# Side-chain edits in a minibinder against a Burkholderia LprI family protein

The target was a lysozyme inhibitor LprI family protein from Burkholderia gladioli.

Target sequence: MKSVRGRALLTFAVFATDFVAGVSEVPAAGFDCRYAKSHVEKLICADTELSRLDSKLKDLFVKVQNETSGHDGETGTLIDPIGDEQRQWRETVRDRCPDASCLRKAYDARIRQVQEKWSEVLR

Starting binder sequence: SEEEKKKKVKEFTKLAIKIIEEHLKKYPDDEKAKLYYKLLKGIKNMDGGIKYQYYVAYEAFNLIEEIRNNKEAQELYKELKELFKQ

This is the structural model for those sequences.
Amino acid sequence: MKSVRGRALLTFAVFATDFVAGVSEVPAAGFDCRYAKSHVEKLICADTELSRLDSKLKDLFVKVQNETSGHDGETGTLIDPIGDEQRQWRETVRDRCPDASCLRKAYDARIRQVQEKWSEVLR
Amino acid sequence: SEEEKKKKVKEFTKLAIKIIEEHLKKYPDDEKAKLYYKLLKGIKNMDGGIKYQYYVAYEAFNLIEEIRNNKEAQELYKELKELFKQ
């Protein structure tokens, strides 16, 4: 009875875990796959490893961006170097890939590049 | 402290701009020097992003060492590097 009451609270958390259980079957991409529109985005969402790589890159990106973005003190213009790099990489590398094999190589190379360039930020 | 980091980065940035500007007067077609001159000018008045400002300072220092050793730059960069290790 007392143990069941404590487990009833954990059962309420298990109800929340049931909500989370849907996450375990969804690829772990760094964007919401319900809104994947491009062929590349759909390939990423359909491939568990690509989704993991995208999420890994997203985590690195956010960490670096938080430490490296700022504003021009005179104009207020955003200065976001890794944001600029990421857009350039997506447009000229990622979005030019025809298949998952190309995408895996592109993500592996980009992750290494970010880790190397921004190692002092990531320490 | 963060204020010390900000002050030291700005000090180094001003010196690096001067050194690279002098170099570009003699070698106006040095594309690497033009790149870091532009980056240094971009961070000169920057608020926030202190680790990016340090990255640009680091790259600029490496360029200055390639151009011609500069004792003032070496001393100032040493202080900057020690601050960013903390």
């Amino acid at each position: 009875m007392k143990s069941v009451r404590g487990r009833a609270l954990l059962t309420f958390a298990v109800f929340a875990t049931d909500f989370v259980a849907g996450v375990s079957e969804v690829p772990a991409a760094g964007f919401d796959c319900r809104y994947a529109k491009s062929h590349v985005e759909k390939l990423i969402c359909a491939d568990t490893e690509l989704s993991r790589l995208d999420s890994k890159l997203k985590d690195l990106f956010v960490k670096v961006q938080n430490e490296t973005s700022g504003h021009d003190g005179e104009t207020g213009t955003l200065i976001d170097p890794i944001g600029d790099e990421q857009r350039q990489w997506r447009e000229t590398v990622r979005d030019r890939c025809p298949d998952a094999s190309c995408l895996r190589k592109a993500y592996d190379a980009r992750i290494r590049q970010v880790q190397e360039k921004w190692s002092e930020v990531l320490r | 402290s963060e204020e010390e980091k900000k002050k030291k980065v700005k000090e180094f940035t001003k010196l690096a701009i001067k050194i690279i500007e002098e170099h570009l007067k003699k070698y106006p077609d040095d594309e690497k020097a033009k790149l870091y001159y532009k980056l240094l000018k971009g961070i000169k008045n920057m608020d926030g992003g202190i680790k990016y400002q340090y990255y640009v300072a680091y790259e600029a220092f490496n360029l200055i060492e390639e151009i011609r050793n500069n004792k003032e730059a070496q001393e100032l960069y040493k202080e900057l590097k020690e601050l960013f290790k903390q």

All structures and binding effects described here were predicted by computation, and none was measured in a laboratory.

## Round 1

Changing binder glycine 49 to leucine was predicted to impair binding severely. Gly49, in a loop, had formed a backbone hydrogen bond with target Ser69, and the variant had no reliable bound model. Such close backbone pairing may leave no room for a side chain, or require angles that suit glycine.

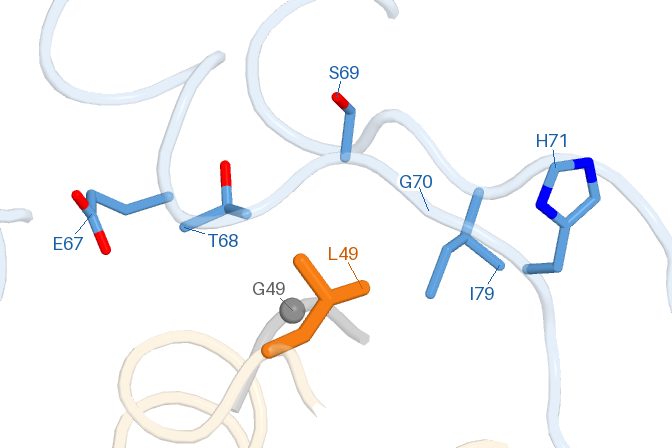
Binder glycine 49 to leucine near target Ser69 and Gly70, with the old side chain gray, the new one orange and target residues blue, as in all close-ups. In every panel, a dashed line is a polar contact in that particular model; the text counts only contacts that most of the models share.

## Round 2

The binder edits aspartate 47 to threonine and glycine 48 to asparagine together had a negative predicted effect. Thr47 kept the backbone pairing with target His71 and added a hydrogen bond to that residue's backbone, while Asn48, like the glycine, only grazed target Ser69 and Gly70. Binder Tyr52 also gained contact with target Ile79. These contacts did not explain the decline, and both edits were dropped.

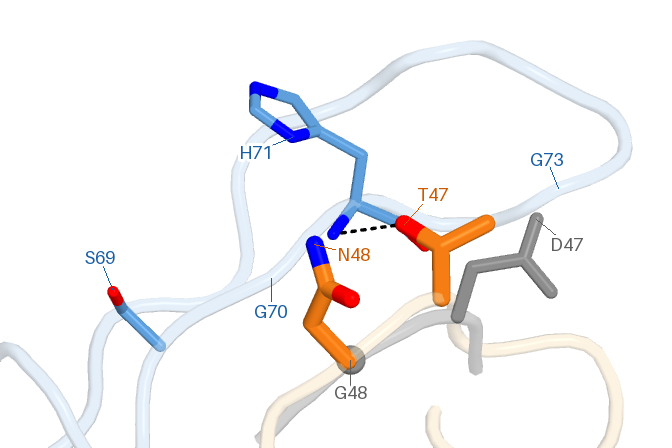
Binder aspartate 47 to threonine and glycine 48 to asparagine near target Ser69, Gly70 and His71.

## Round 3

With methionine 46 to glycine, glycine 49 to histidine and tyrosine 55 to phenylalanine, the design was expected to be a far weaker binder. No credible complex emerged. In the parent, binder Met46 had rested on target Gly70 and Ile79, and binder Tyr55 on target Lys117 and Trp118. Losing Gly49 might have sufficed, as in round 1, but the edits could not be separated.

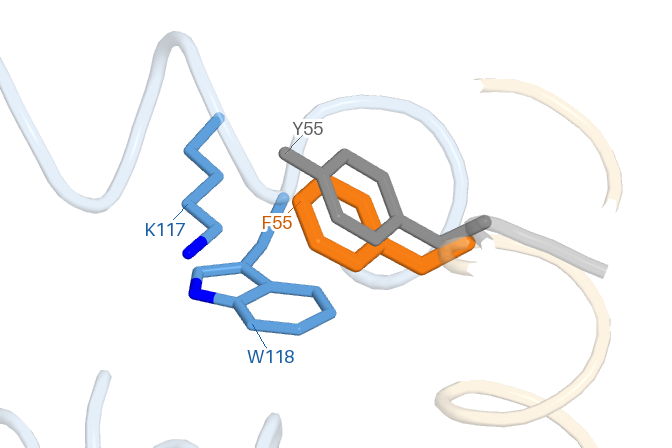
Binder tyrosine 55 to phenylalanine, overlaid on the parent's pose near target Lys117 and Trp118.

## Round 4

Changing binder lysine 51 to methionine was predicted to improve binding, and this variant became the parent. Lys51, in helix 3, had lain against target Glu67 and Val121. Met51 kept these contacts, reached target Glu120 and formed a backbone hydrogen bond with Glu67, although binder Tyr52 lost contact with target Trp118. Despite the nearby acids, the site seemed to favor a flexible nonpolar chain over a positive charge.

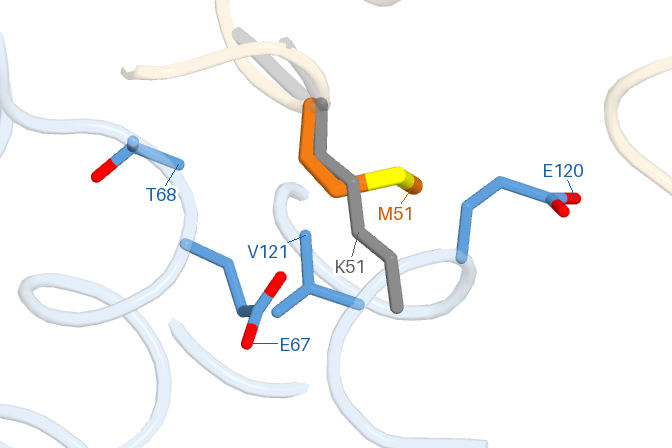
Binder lysine 51 to methionine among target Glu67, Glu120 and Val121.

## Round 5

The binder edit isoleucine 50 to glycine was predicted to be highly damaging. Ile50 had only brushed target Glu67, yet the variant could not be placed reliably on the target. Glycine may have loosened the start of helix 3 or removed packing within the binder.

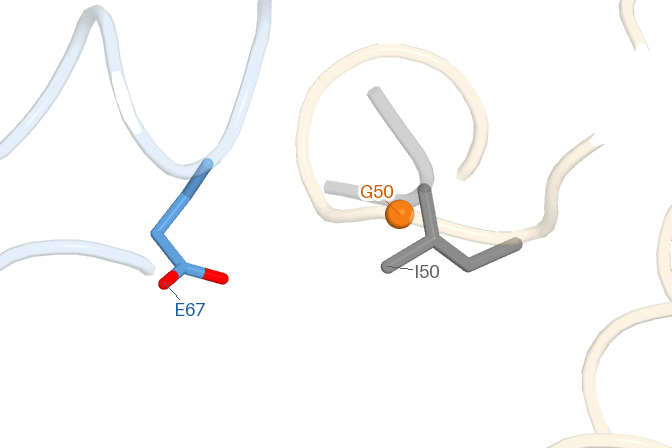
Binder isoleucine 50 to glycine, overlaid on the parent's pose near target Glu67.

## Round 6

Combining binder glycine 49 to threonine with methionine 51 to leucine was predicted to diminish binding sharply. The edits affected the residues paired with the backbone of target Ser69 and Glu67, and no dependable pose remained. Because Gly49 was replaced, the result said little about leucine at position 51.

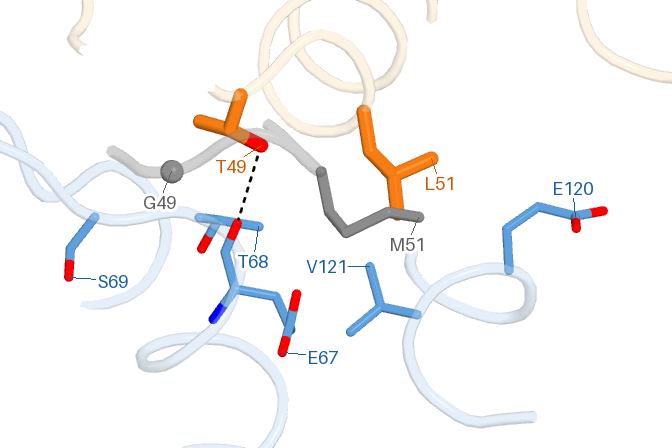
Binder glycine 49 to threonine and methionine 51 to leucine near target Glu67, Ser69 and Val121.

## Round 7

For binder methionine 51 to isoleucine, the predicted effect was strongly negative. Ile51 retained the backbone bond to target Glu67 and the packing against Glu67 and Val121, but no longer reached Glu120. Being nonpolar was apparently not enough: the shorter, branched side chain probably fitted less well than methionine.

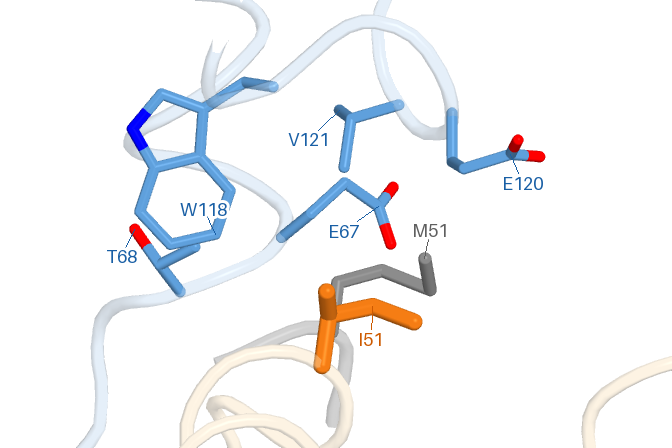
Binder methionine 51 to isoleucine near target Glu67, Glu120 and Val121.

## Round 8

The edits asparagine 45 to serine and methionine 46 to leucine were expected to give a much weaker binder. Binder Asn45 had hydrogen-bonded to target Glu74 and paired with the backbone of Gly73, while binder Met46 had covered target Gly70 and Ile79. The variant lacked a trustworthy pose, so neither edit could be singled out.

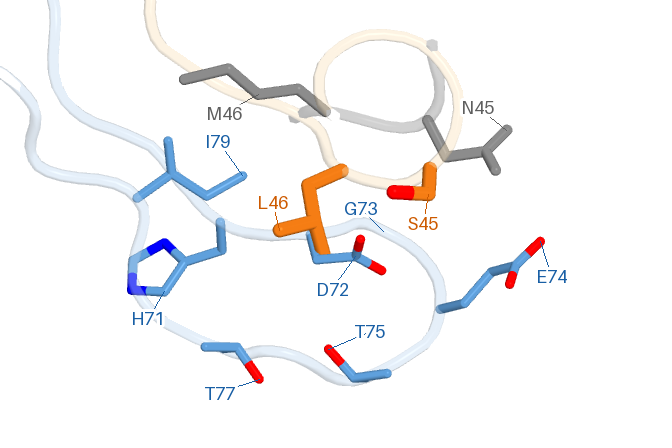
Binder asparagine 45 to serine and methionine 46 to leucine, overlaid on the parent's pose near target Gly73, Glu74 and Ile79.

## Round 9

Changing binder asparagine 45 to histidine was predicted to impair binding. His45 preserved the hydrogen bonds to target Gly73 and Glu74 and also leaned against Glu74. The contacts offered no explanation, and Asn45 was retained.

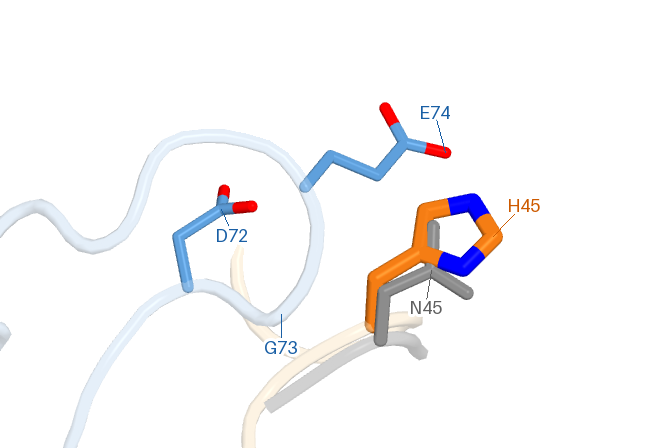
Binder asparagine 45 to histidine beside target Gly73 and Glu74.

## Round 10

Together, binder tyrosine 55 to phenylalanine and tyrosine 58 to lysine were predicted to boost binding, and both were carried forward. Phe55 lay against target Lys117 and Trp118 as the tyrosine had, suggesting that the hydroxyl was dispensable. Tyr58 had made no stable target contact, whereas Lys58 formed a salt bridge with target Glu120. This charge pairing was a plausible source of the gain, although neither edit was tested alone.

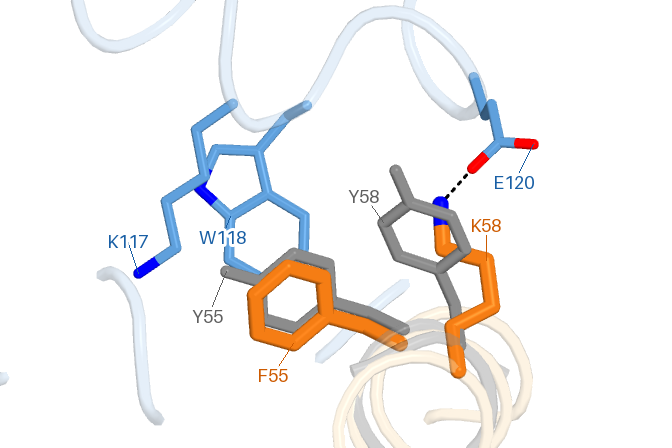
Binder tyrosine 55 to phenylalanine and tyrosine 58 to lysine near target Lys117, Trp118 and Glu120.

## Round 11

The binder edits methionine 46 to phenylalanine, tyrosine 52 to asparagine and tyrosine 54 to methionine were predicted to be severely damaging. No convincing complex was found. Tyr52 had spanned target Thr68, Ile79 and Pro81, whereas Tyr54 had scarcely met target Glu120. A small polar residue at 52 or a rigid ring at 46 could have disturbed the packing around Ile79.

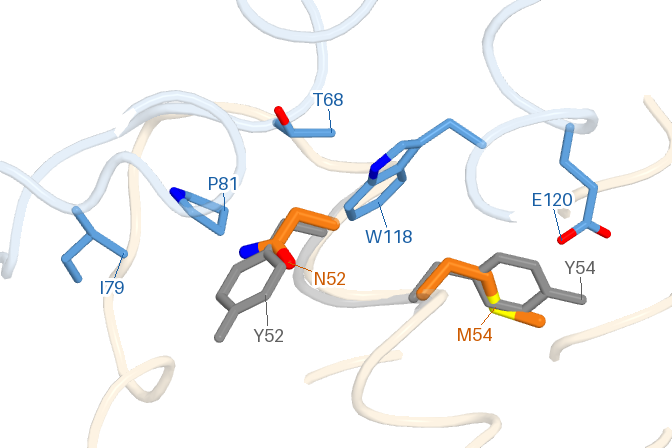
Binder tyrosine 52 to asparagine and tyrosine 54 to methionine, overlaid on the parent's pose near target Thr68, Ile79, Pro81 and Glu120.

## Round 12

Changing binder glycine 49 to aspartate was predicted to diminish binding greatly. As with leucine, no reliable pose remained to preserve the backbone bond to target Ser69. The same outcome with charged and nonpolar side chains pointed to a constraint of space or backbone shape.

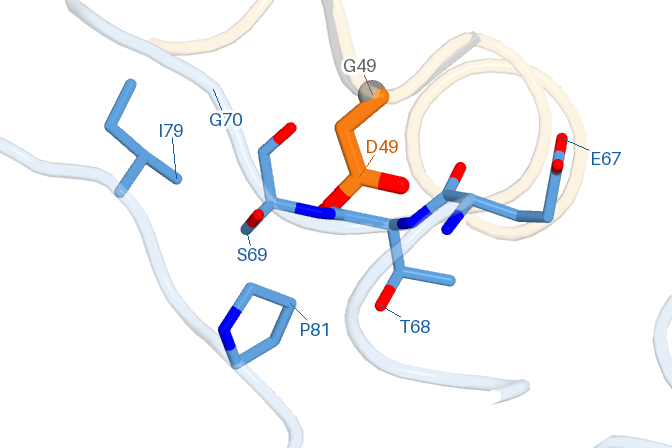
Binder glycine 49 to aspartate, overlaid on the parent's pose near target Ser69 and Gly70.

## Round 13

Binder methionine 46 to leucine, this time alone, had a strongly negative predicted effect. Leu46 still lay against target Gly70 and Ile79 and additionally touched His71, so lost contacts could not account for the result. Methionine's slender chain may have fitted against the target strand better than branched leucine.

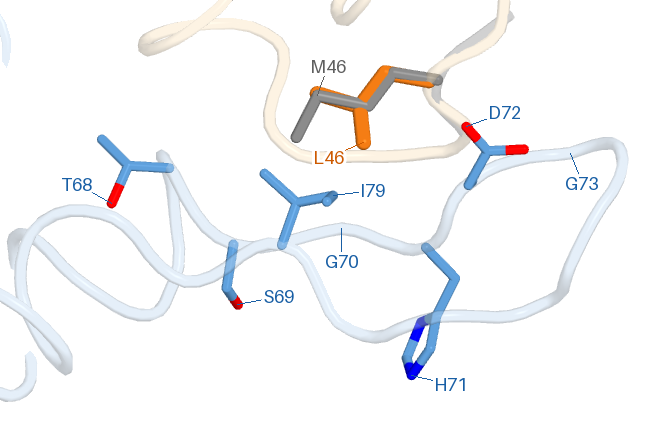
Binder methionine 46 to leucine near target Gly70, His71 and Ile79.

## Round 14

With asparagine 45 to glutamine, glycine 48 to valine and methionine 51 to alanine, the design was expected to be a far weaker binder. Its placement on the target was uncertain. Alanine presumably could not replace the packing of binder Met51 against target Glu67, Glu120 and Val121, but either loop edit might also have contributed.

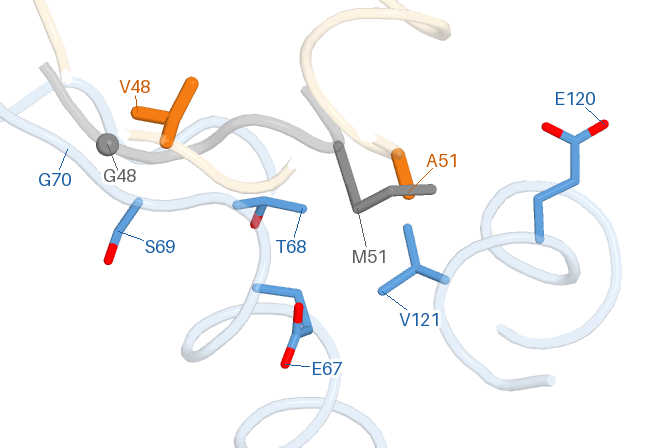
Binder glycine 48 to valine and methionine 51 to alanine near target Glu67, Ser69, Gly70 and Val121.

## Round 15

The binder edits glycine 48 to arginine, tyrosine 54 to isoleucine and lysine 58 to tyrosine were predicted to impair binding severely. No well-defined complex resulted. Tyr58 could not form the salt bridge with target Glu120, but earlier parents had managed without it. The bulky arginine near target Ser69 and Gly70, or the edit at 54, therefore probably played a part.

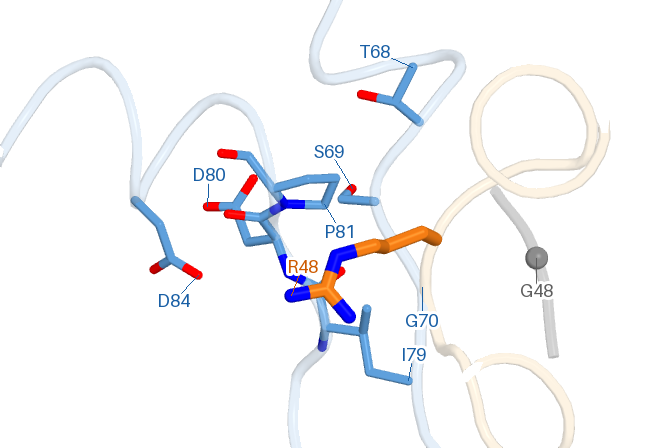
Binder glycine 48 to arginine, overlaid on the parent's pose near target Ser69, Gly70 and Ile79.

## Round 16

Pairing binder methionine 51 to glutamate with tyrosine 52 to phenylalanine was predicted to be very damaging. The variant had no dependable bound structure. Glu51 would have placed a negative charge beside target Glu67 and Glu120, making repulsion a likely cause. The effect of removing the hydroxyl from binder Tyr52 remained unresolved.

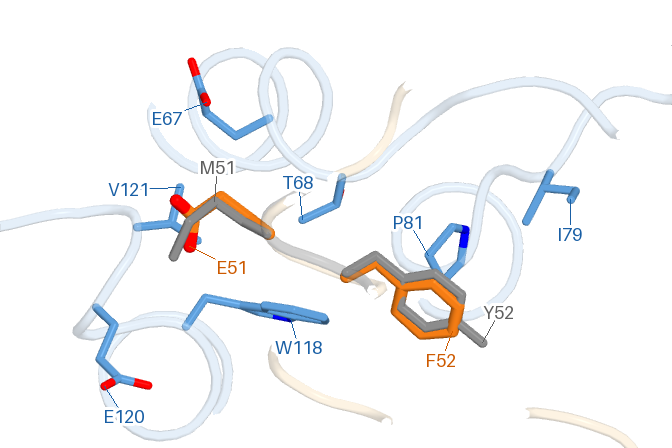
Binder methionine 51 to glutamate and tyrosine 52 to phenylalanine near target Glu67, Thr68, Ile79 and Glu120.

## Round 17

The binder edits aspartate 47 to glutamate, glutamate 75 to lysine and lysine 85 to serine were predicted to be advantageous, and all entered the parent. Glu47 kept the backbone bond to target His71. In helix 4, position 75 remained without stable target contact, and Ser85 came into faint contact with target Arg123.

The interface also shifted. Binder Gly42 replaced Asn45 as the backbone partner of target Gly73, binder Lys41 settled against target Glu74, and binder Phe55 exchanged contact with target Lys117 for Glu120. The gain may have reflected this reseating, but could not be assigned to one edit.

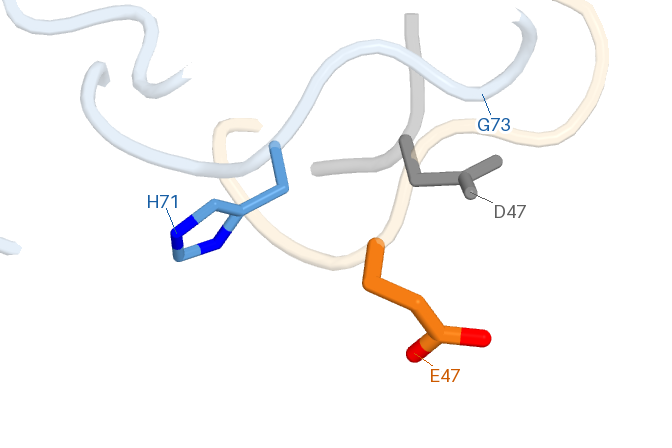
Binder aspartate 47 to glutamate beside target His71 and Gly73.

## Round 18

Changing phenylalanine 84 to leucine was expected to give a weaker binder. The backbone of binder Phe84 had hydrogen-bonded to target Arg123, whereas Leu84 made no lasting target contact. Binder Lys41, Gly42 and Ile50 lost their contacts with target Glu74, Gly73 and Glu67, respectively, while binder Asn45 returned to Gly73. The ring may have helped to position the binder's helices. Phe84 was retained.

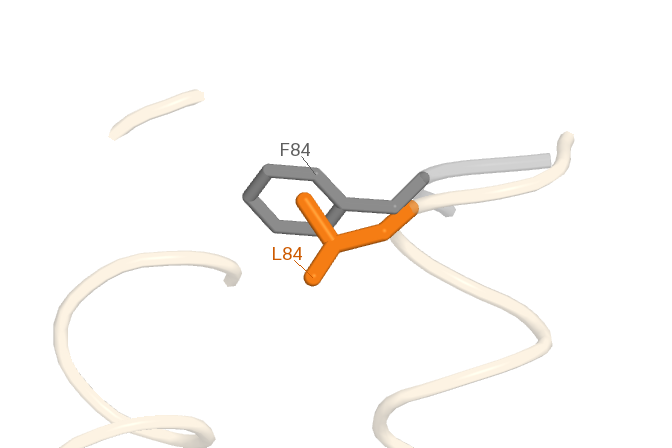
Binder phenylalanine 84 to leucine, with no target residue close enough to be drawn.

## Round 19

The binder edits valine 9 to alanine and glycine 42 to leucine were predicted to be tolerated, with essentially no change in binding. Position 9 had no stable target contact in either form. Leu42 lost the backbone bond to target Gly73 but packed against Ile79, while binder Asn45 resumed the Gly73 pairing and binder Tyr52 lost contact with Ile79. These and other exchanges appeared to balance, and the parent was kept.

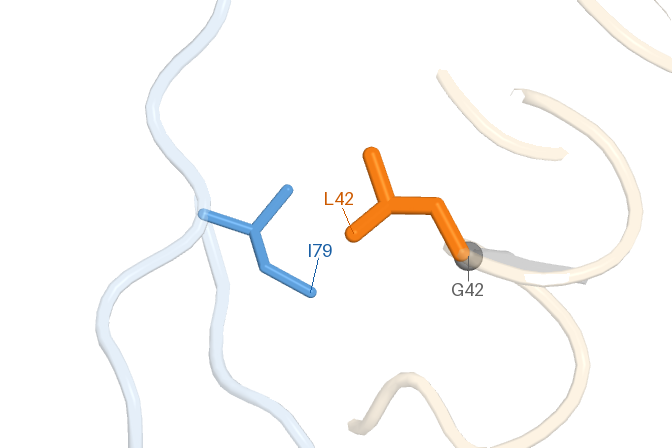
Binder glycine 42 to leucine near target Ile79, with the parent overlaid on the new pose.

## Final design

The best design came from round 17 and was expected to be a much stronger binder than the starting sequence, with a confidently modelled interface. It carried Glu47, Met51, Phe55, Lys58, Lys75 and Ser85.

Final binder sequence: SEEEKKKKVKEFTKLAIKIIEEHLKKYPDDEKAKLYYKLLKGIKNMEGGIMYQYFVAKEAFNLIEEIRNNKEAQKLYKELKELFSQ

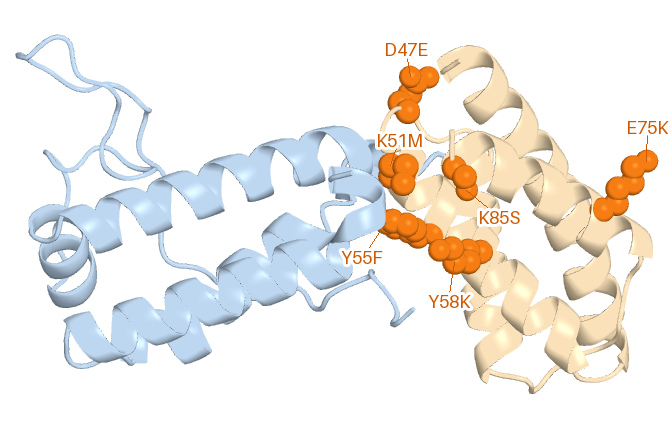
The final complex, with the target pale blue, the binder pale orange and side chains that differ from the start shown as orange spheres.

## What the predictions favored

The predictions favored close backbone pairing along the target from Glu67 to Gly73. Binder Ile50 and Met51 paired with Glu67, Gly49 with Ser69, Glu47 with His71, and Gly42 with Gly73. Position 49 appeared to need glycine, whereas position 42 accepted leucine alongside another edit.

Flexible, unbranched methionine was preferred at binder position 46, over target Gly70 and Ile79, and at 51, against target Glu67, Glu120 and Val121. The best design also placed aromatic rings at 52, on target Thr68 and Ile79, and at 55, on target Trp118, Glu120 and Val121. A positive charge at 58 complemented target Glu120, although these three positions were only varied in combinations. At the margins, binder Lys41 met target Glu74, and asparagine at 45 and phenylalanine at 84 outperformed histidine and leucine, respectively.

The predictions argued against any side chain at binder position 49, glycine at 50, leucine at 46 and isoleucine at 51. With less certainty, they also disfavored an acid at 51 and larger residues at 48. Additional contacts alone did not ensure better predicted binding.